Target, a bacterial dihydrofolate reductase: MIRSMIAAMGKNRVIGQNNQMMWHLPLEYKYFKETTMGHCLIMGRKNYEAQGRLLPGRTNIIVTRKKDFEVDGAIIVHSIEEGLEVARGHQETEVFIIGGGEIYRQSLDLVDRIYLTEVDFEQEGDVYFPNFDESLFEKKELMHQGVSEKNKLAWTAYLYKRI

Starting binder, a nanobody: QVQLVESGGGSVQAGGSLRLSCAASGSTISTYTMGWYRQAPGKQRELVAAIDPEGITNYADFVKGRFTISRDNAKNTVYLQMNSLKPEDTAVYYCKAILPGGSSGRVAVSYWGQGTQVTVSS

Predicted complex (target, then binder):
């Protein structure tokens, strides 16, 4: 089973402020949906609560320390490692860790792949994508979108594969 | 800012139908994921149904097959058609608008409506 994470960050690595994404990029969101469709997703409880819904067409696995937390149609786990074992039990070929910031930080040493979008955005926030040793990965560009009517910020999606 | 106003709630006999409407103002909802939630007395607010900008839907297991979420972007409105209603469907129903940010699964912003009461009597 391939262990992946997927994220978007600004040029200064910002991923959010006040539990909100600092941009709205419909084509980058479409890329995220198409990349993850049909797969298991591992997310933090706060990330799920900020969305208030399960992501359709995907197996939603929520990581929380709360022992009495339940969501109809989701799988509740108490560690990222437990979430990975659940995904293996589903015969998953590639599991995606989708955040937030603390979940990304805990997962860096566990993943085989990092799908990382760099957005042409450079404002300060309160949550950042963790630094990692890029020399441990082979980097490939997957997609680029320039500024347009529907996408106000340019972005480039990269795939980092662990060597 | 998006403001959401629910309507169409009321009292109905078990086995009956209701159609809820959620009218949005302040901004178009065409790029929003829209959802219906409910809260019964003494219970946590729970997802009922959601519909994304492309029309892809998902439903909670307890309502699947009885309820249908839909959107009319020209009217800036989202609907919940509720059929075969049961007494356990009695709750306040809330509309939610979610602006997706992109990758990472993080939400850019969300807004709640004020709610509409649905009462199903046996």
């Amino acid at each position: 089973m391939i262990r992946s994470m997927i994220a978007a960050m600004g040029k200064n690595r910002v991923i959010g402020q006040n539990n909100q994404m600092m941009w709205h990029l419909p084509l980058e969101y479409k890329y995220f949906k198409e990349t993850t469709m049909g797969h298991c997703l591992i997310m933090g409880r706060k990330n799920y609560e900020a969305q208030g819904r399960l992501l359709p067409g995907r197996t939603n696995i929520i990581v929380t320390r709360k022992k009495d937390f339940e969501v109809d149609g989701a799988i509740i786990v108490h560690s990222i490692e437990e979430g990975l074992e659940v995904a293996r039990g589903h015969q998953e070929t590639e599991v995606f860790i989708i955040g937030g910031g603390e979940i990304y930080r805990q997962s860096l040493d566990l993943v085989d792949r990092i799908y990382l979008t760099e957005v042409d955005f450079e404002q300060e926030g309160d949550v950042y994508f963790p630094n990692f040793d890029e020399s441990l990965f082979e980097k490939k560009e997957l997609m680029h979108q320039g500024v347009s009517e529907k996408n106000k910020l340019a972005w480039t999606a990269y795939l980092y594969k662990r060597i | 800012q998006v403001q959401l106003v629910e309507s169409g709630g009321g009292s109905v006999q078990a086995g009956g139908s209701l159609r809820l409407s959620c009218a949005a103002s302040g901004s178009t909802i065409s790029t929003y994921t829209m959802g219906w939630y409910r809260q019964a007395p003494g219970k946590q607010r729970e997802l009922v149904a959601a519909i994304d900008p492309e029309g892809i839907t998902n439903y909670a297991d307890f309502v699947k097959g009885r309820f249908t979420i839909s959107r009319d972007n020209a009217k800036n409105t989202v609907y919940l058609q509720m059929n075969s209603l049961k007494p356990e469907d009695t709750a306040v129903y809330y509309c939610k608008a979610i602006l997706p940010g992109g990758s990472s699964g993080r939400v850019a912003v969300s807004y709640w409506g004020q709610g509409t009461q649905v009462t199903v009597s046996s």

Both chains are numbered sequentially, without an antibody numbering scheme. The site spanned the target's helix bearing Glu28, Tyr29 and Lys33, the loop from Gln20 to Leu25, and the stretch from Asn47 to Pro56. The binder's CDR3 reached in toward the target's strand residues Ala7 and Ala8, while CDR2 lay against the target's Lys33 and Pro56. All structures and changes in binding described here were computed, not measured.

The first design combined p.Asp52Tyr in CDR2 with p.Gly102Met in CDR3. Asp52 had formed a salt bridge with target Lys33, while Gly102 had grazed target Met21, Glu28, Tyr29 and Phe32. Binding was expected to decrease sharply relative to the starting binder, which remained the working design. No reliable pose emerged. Either losing the charge pair or crowding the glycine's space could have been responsible.

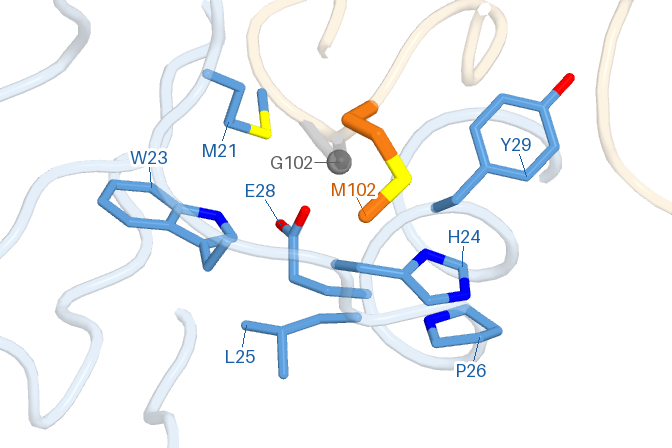
Replacement p.Gly102Met near target Met21, Glu28 and Tyr29, with the old residue in gray, the new in orange and the target's residues in blue. Dashes in these pictures mark polar contacts in a single prediction; the text counts only contacts that most of the models share.

The replacement p.Gly101Phe altered a CDR3 residue whose backbone had hydrogen-bonded to that of target Leu25. Our model estimated that it diminished binding, and it was dropped. The variant could not be placed with confidence; perhaps the loop needed glycine's flexibility to make that bond.

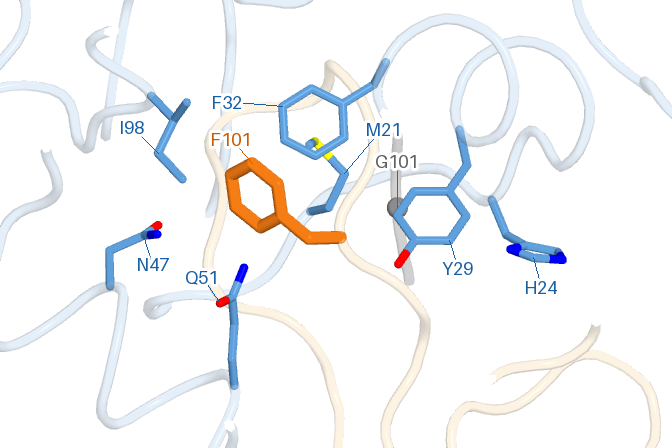
Replacement p.Gly101Phe, overlaid on the earlier pose, with target Met21, His24, Tyr29 and Phe32.

Next came p.Ile98Pro and p.Leu99Ile, at CDR3 residues that had rested against target Arg53 and His24, respectively. The pair made the predicted interaction much weaker and was discarded. The pose was uncertain, but proline and a β-branched neighbor both restrict the backbone and may have misdirected the loop.

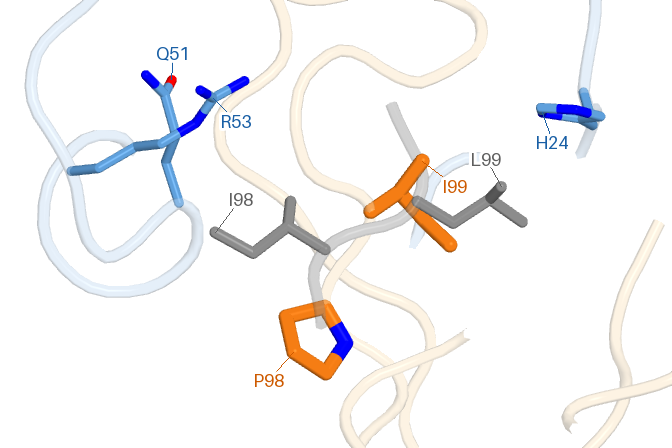
Replacements p.Ile98Pro and p.Leu99Ile with target His24, Gln51 and Arg53.

With p.Leu99Lys, the residue lying against target His24 changed alone. Binding was expected to stay about level, so the working design stood. Lysine still met His24, plausibly because its long hydrocarbon stem could stand in for leucine. Elsewhere, binder Asn58 lost its hydrogen bond to the backbone of target Leu54.

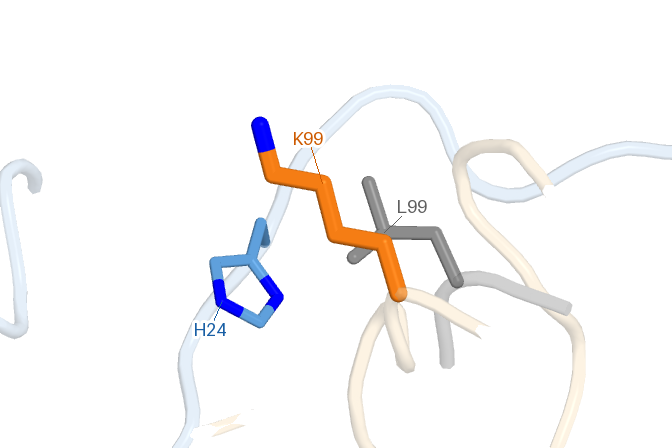
Replacement p.Leu99Lys beside target His24.

The replacement p.Val109Trp enlarged a CDR3 residue that had no lasting contact with the target. Our model estimated essentially no change in binding, and valine stayed. Tryptophan reached target His24, but this added surface at the rim apparently counted for little.

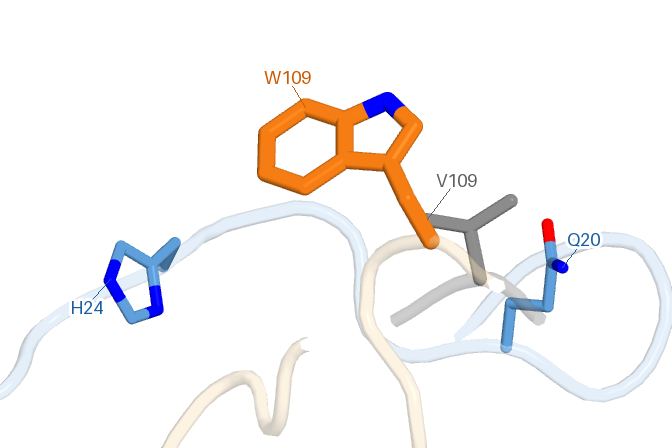
Replacement p.Val109Trp with target Gln20 and His24.

Another design paired p.Lys96Gln with p.Ser104Trp in CDR3. Lys96 had brushed target Ala50, Gln51 and Gly52, and Ser104 had sat loosely among target Met21, Phe32, Asn47, Ile98 and Tyr104. The predicted interaction became far weaker, and neither was kept. No dependable pose was found. Tryptophan may have overfilled the pocket, although the lost lysine charge could also have mattered.

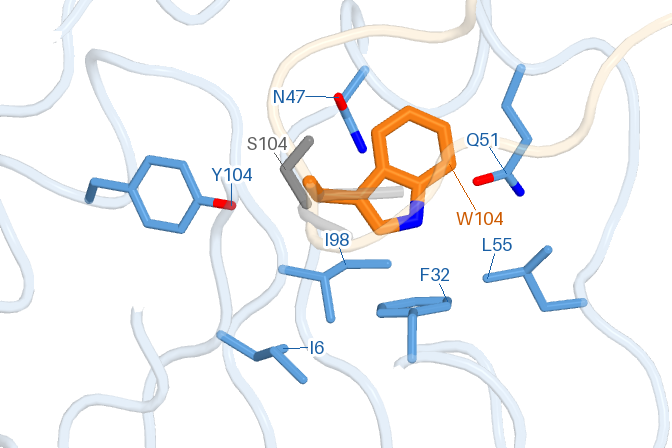
Replacement p.Ser104Trp among target Ile6, Phe32, Asn47, Ile98 and Tyr104.

The replacements p.Thr33Val and p.Gly105Phe came together. Thr33, in CDR1, had leaned on target Arg53, and the backbone of Gly105, in CDR3, had hydrogen-bonded to target Gln51. Binding was expected to increase, and this became the working design. Val33 kept the Arg53 contact, Phe105 traded the hydrogen bond for packing against target Asn47 and Gly100, and binder Glu54 gained a salt bridge with target Lys30. Extra nonpolar contact may have helped, but neither replacement could be credited alone.

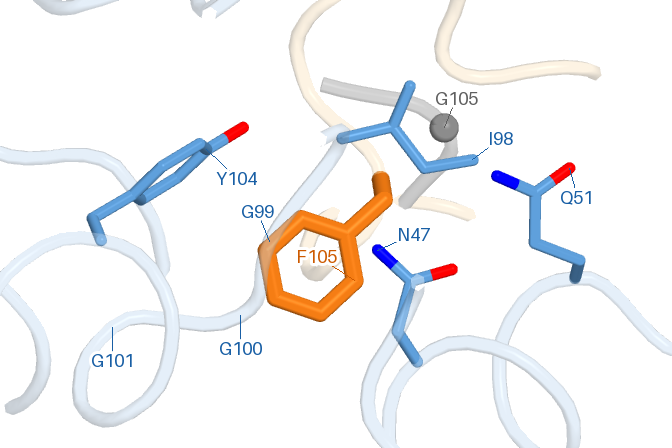
Replacement p.Gly105Phe with target Asn47, Gln51 and Gly100.

On that background came p.Ile98Phe and p.Gly102Pro. Binder Ile98 now lay against target Gly52, and Gly102 skimmed target Glu28, Tyr29 and Phe32. Our model estimated that the pair greatly diminished binding, and it was set aside without a trustworthy pose. Both designs that replaced Gly102 had now fared poorly, hinting at a tight turn, though each carried a second change.

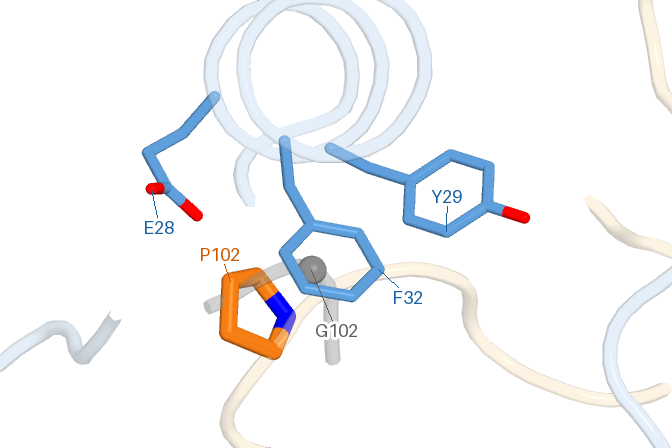
Replacement p.Gly102Pro with target Glu28, Tyr29 and Phe32.

The following design joined p.Ile98Asp to p.Leu99Lys, at the residues touching target Gly52 and His24. The predicted interaction became much stronger, and both entered the working design. Asp98 formed a salt bridge with target Arg53, Lys99 stayed against His24, and binder Pro100 and Gly101 regained backbone hydrogen bonds to target His24 and Leu25. Since lysine alone had been neutral on the starting binder, the new charge pair was the likelier cause.

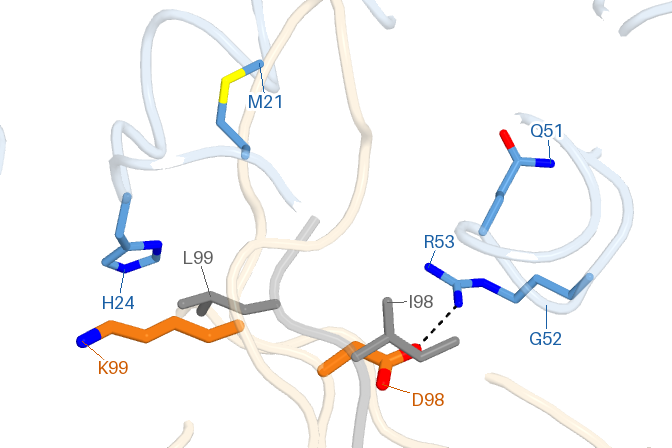
Replacements p.Ile98Asp and p.Leu99Lys with target His24, Gly52 and Arg53.

The replacement p.Pro100Ser changed a CDR3 residue that had nestled against target His24 and Tyr29 and bonded to His24 through its backbone. Binding was expected to fall steeply, so proline was retained. Serine kept only the Tyr29 contact, and binder Gly101 lost its bond to target Leu25. Proline's ring had probably both supplied packing and held this segment in shape.

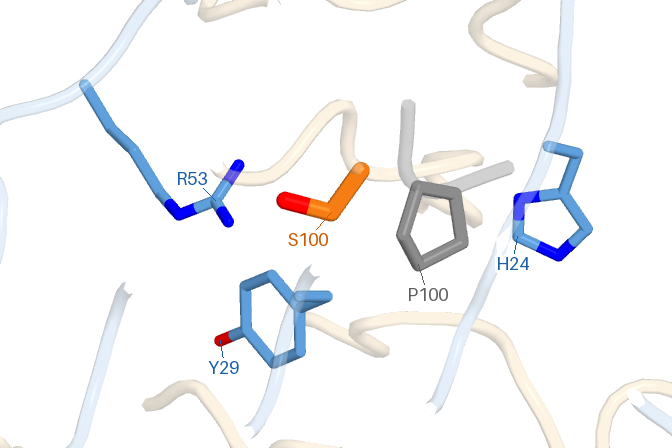
Replacement p.Pro100Ser with target His24, Tyr29 and Arg53.

Near the end of CDR3, p.Ser110Pro altered a residue with no persistent target contact. Our model estimated reduced binding, and serine remained. Proline made no steady contact either, yet binder Pro100 and Gly101 lost their bonds to target His24 and Leu25. A constraint at the loop's base seemed to have disturbed residues farther along.

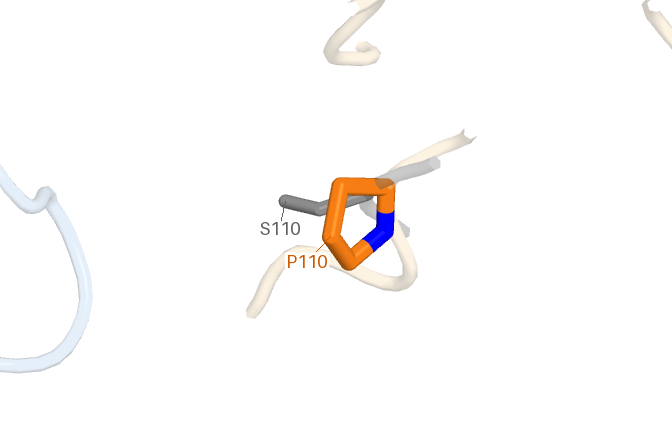
Replacement p.Ser110Pro, with no target residue close enough to be drawn.

Then p.Lys99Leu was combined with p.Val107Pro, also in CDR3. Lys99 had touched target His24, and Val107 had shared a backbone hydrogen bond with target Met21. The predicted interaction was far weaker, and the working design was unchanged. Both contacts survived, but binder Ser104 lost its hold on target Ala8 and Ile15. Leucine and lysine had earlier been interchangeable at position 99, so suspicion fell on the proline.

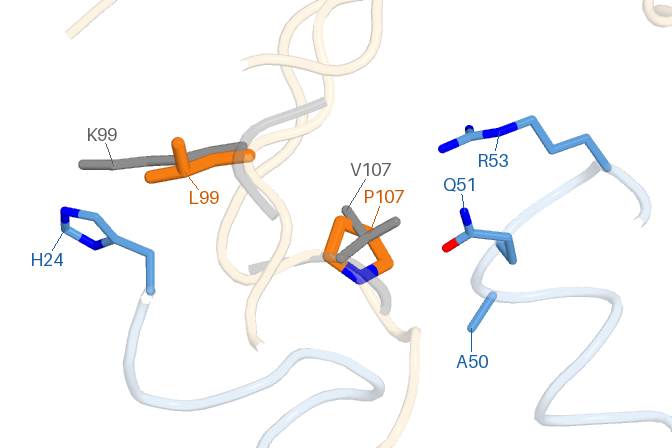
Replacements p.Lys99Leu and p.Val107Pro with target His24, Ala50, Gln51 and Arg53.

In CDR2, p.Ile56Leu reshaped a side chain that had contacted target Lys33 and Pro56. Binding was expected to rise, and leucine joined the working design. It touched only Pro56. Its different branching may have fitted that ring better, but the contacts did not explain the gain.

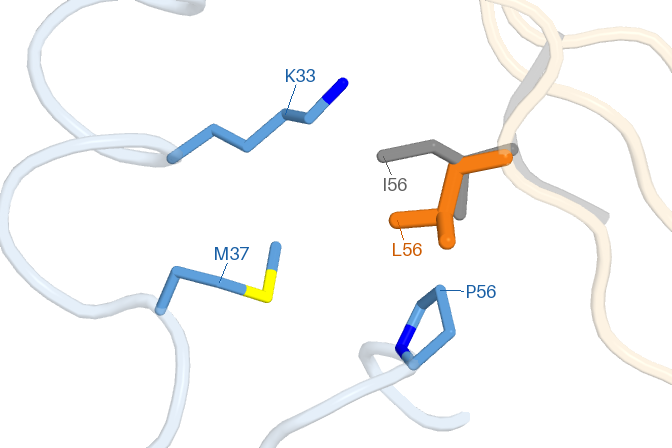
Replacement p.Ile56Leu with target Lys33, Met37 and Pro56.

The replacement p.Ala108Glu put a charge in CDR3 where alanine had lightly touched target Gln20, Met21 and Trp23. Our model estimated a large loss of binding, and alanine was kept. No convincing pose resulted. A longer, charged side chain was probably hard to accommodate against this partly nonpolar loop.

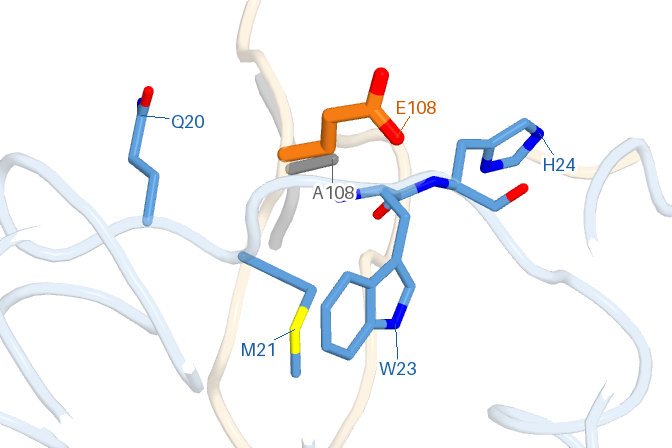
Replacement p.Ala108Glu, overlaid on the earlier pose, with target Gln20, Met21, Trp23 and His24.

With p.Val33Asn, a polar amide replaced the CDR1 side chain resting on target Arg53. The predicted interaction weakened, so valine stayed. Asparagine only grazed target Tyr29 and Arg53. Threonine and valine had both packed there, suggesting that a compact β-branched shape suited the arginine's flank.

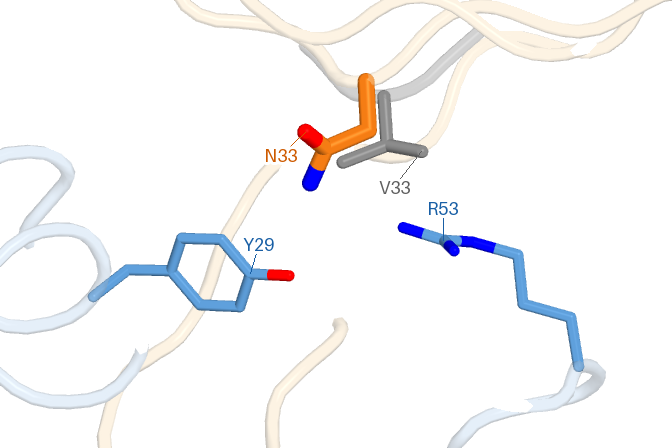
Replacement p.Val33Asn with target Tyr29 and Arg53.

A further design combined p.Asp98Ile with p.Val107Pro. Asp98 by then made only glancing contact with target Gln51 and Arg53, while Val107 bonded to target Met21 and lay against Gln51. Binding was expected to drop markedly, and both were rejected. The new residues each touched Gln51 and the Met21 bond held, but the pose shifted, and binder Asp52 and Glu54 lost their salt bridges to target Lys33. Either the missing charge or the stiffened loop could have caused this.

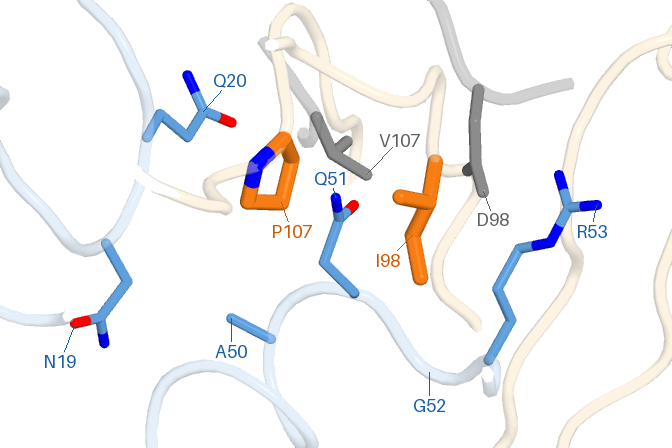
Replacements p.Asp98Ile and p.Val107Pro with target Ala50, Gln51, Gly52 and Arg53.

The replacement p.Phe105Gly removed a ring that had come to lie against target Ile15, Gly16, Asn19, Gln20 and Met21. Our model estimated that it boosted binding, and it was carried forward. Glycine made little contact itself, but binder Arg106 now hydrogen-bonded to the backbone of target Ile15 and packed against target Met21 and Asn47. The ring had apparently occupied space that the arginine could use better. In hindsight, Val33 may have driven the gain it shared with Phe105, though the background had since changed.

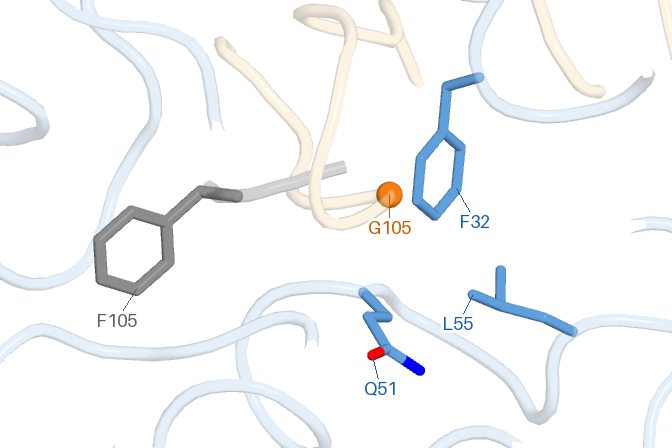
Replacement p.Phe105Gly, with the old binder overlaid on the new pose, near target Phe32, Gln51 and Leu55.

The replacements p.Ala50Ile and p.Val107Met enlarged two side chains. Binder Ala50, in CDR2, had just reached target Arg53, and Val107 had made backbone hydrogen bonds with target Met21 and Ala50. The predicted interaction became much weaker, and neither was adopted. Ile50 packed against target Arg53 and Pro56, but Met107 kept only the Met21 bond. Added bulk at either position may have unsettled the fit.

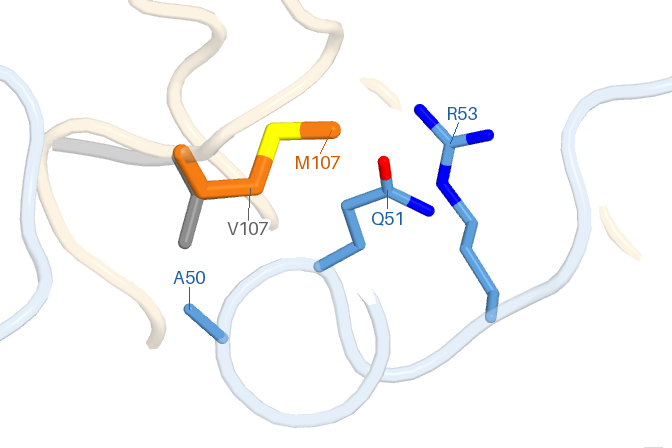
Replacement p.Val107Met with target Ala50, Gln51 and Arg53.

The best design overall carried p.Thr33Val, p.Ile56Leu, p.Ile98Asp and p.Leu99Lys, with glycine restored at position 105. It had a confidently modelled interface and was predicted to bind far better than the starting binder.

Final binder: QVQLVESGGGSVQAGGSLRLSCAASGSTISTYVMGWYRQAPGKQRELVAAIDPEGLTNYADFVKGRFTISRDNAKNTVYLQMNSLKPEDTAVYYCKADKPGGSSGRVAVSYWGQGTQVTVSS

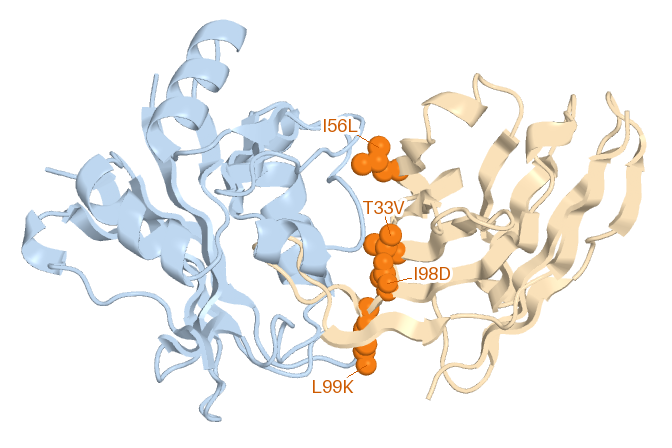
The final complex, with the target in pale blue, the binder in pale orange and the side chains differing from the start as orange spheres.

Against this target, the predictions favored a CDR3 that preserved its backbone bonds: Pro100 to target His24, Gly101 to target Leu25, and Val107 to target Met21 and Ala50. They favored small residues from position 101 to 105, with binder Ser103 bonding to target Glu28 and room left for binder Arg106 to reach target Ile15 and Asn47. Binder position 99 accepted leucine or lysine against target His24. Aspartate was preferred at binder position 98, near target Arg53, although it was never tested alone and its salt bridge did not persist.

Outside CDR3, the modelled interface favored binder Val33 against target Arg53, binder Leu56 against target Pro56, and the acidic Asp52 and Glu54 facing target Lys33. The predictions argued against bulk in the CDR3 tip, glutamate at position 108, asparagine at position 33, removing Pro100, and adding prolines elsewhere in CDR3, with the caution that several of these changes were seen only in pairs.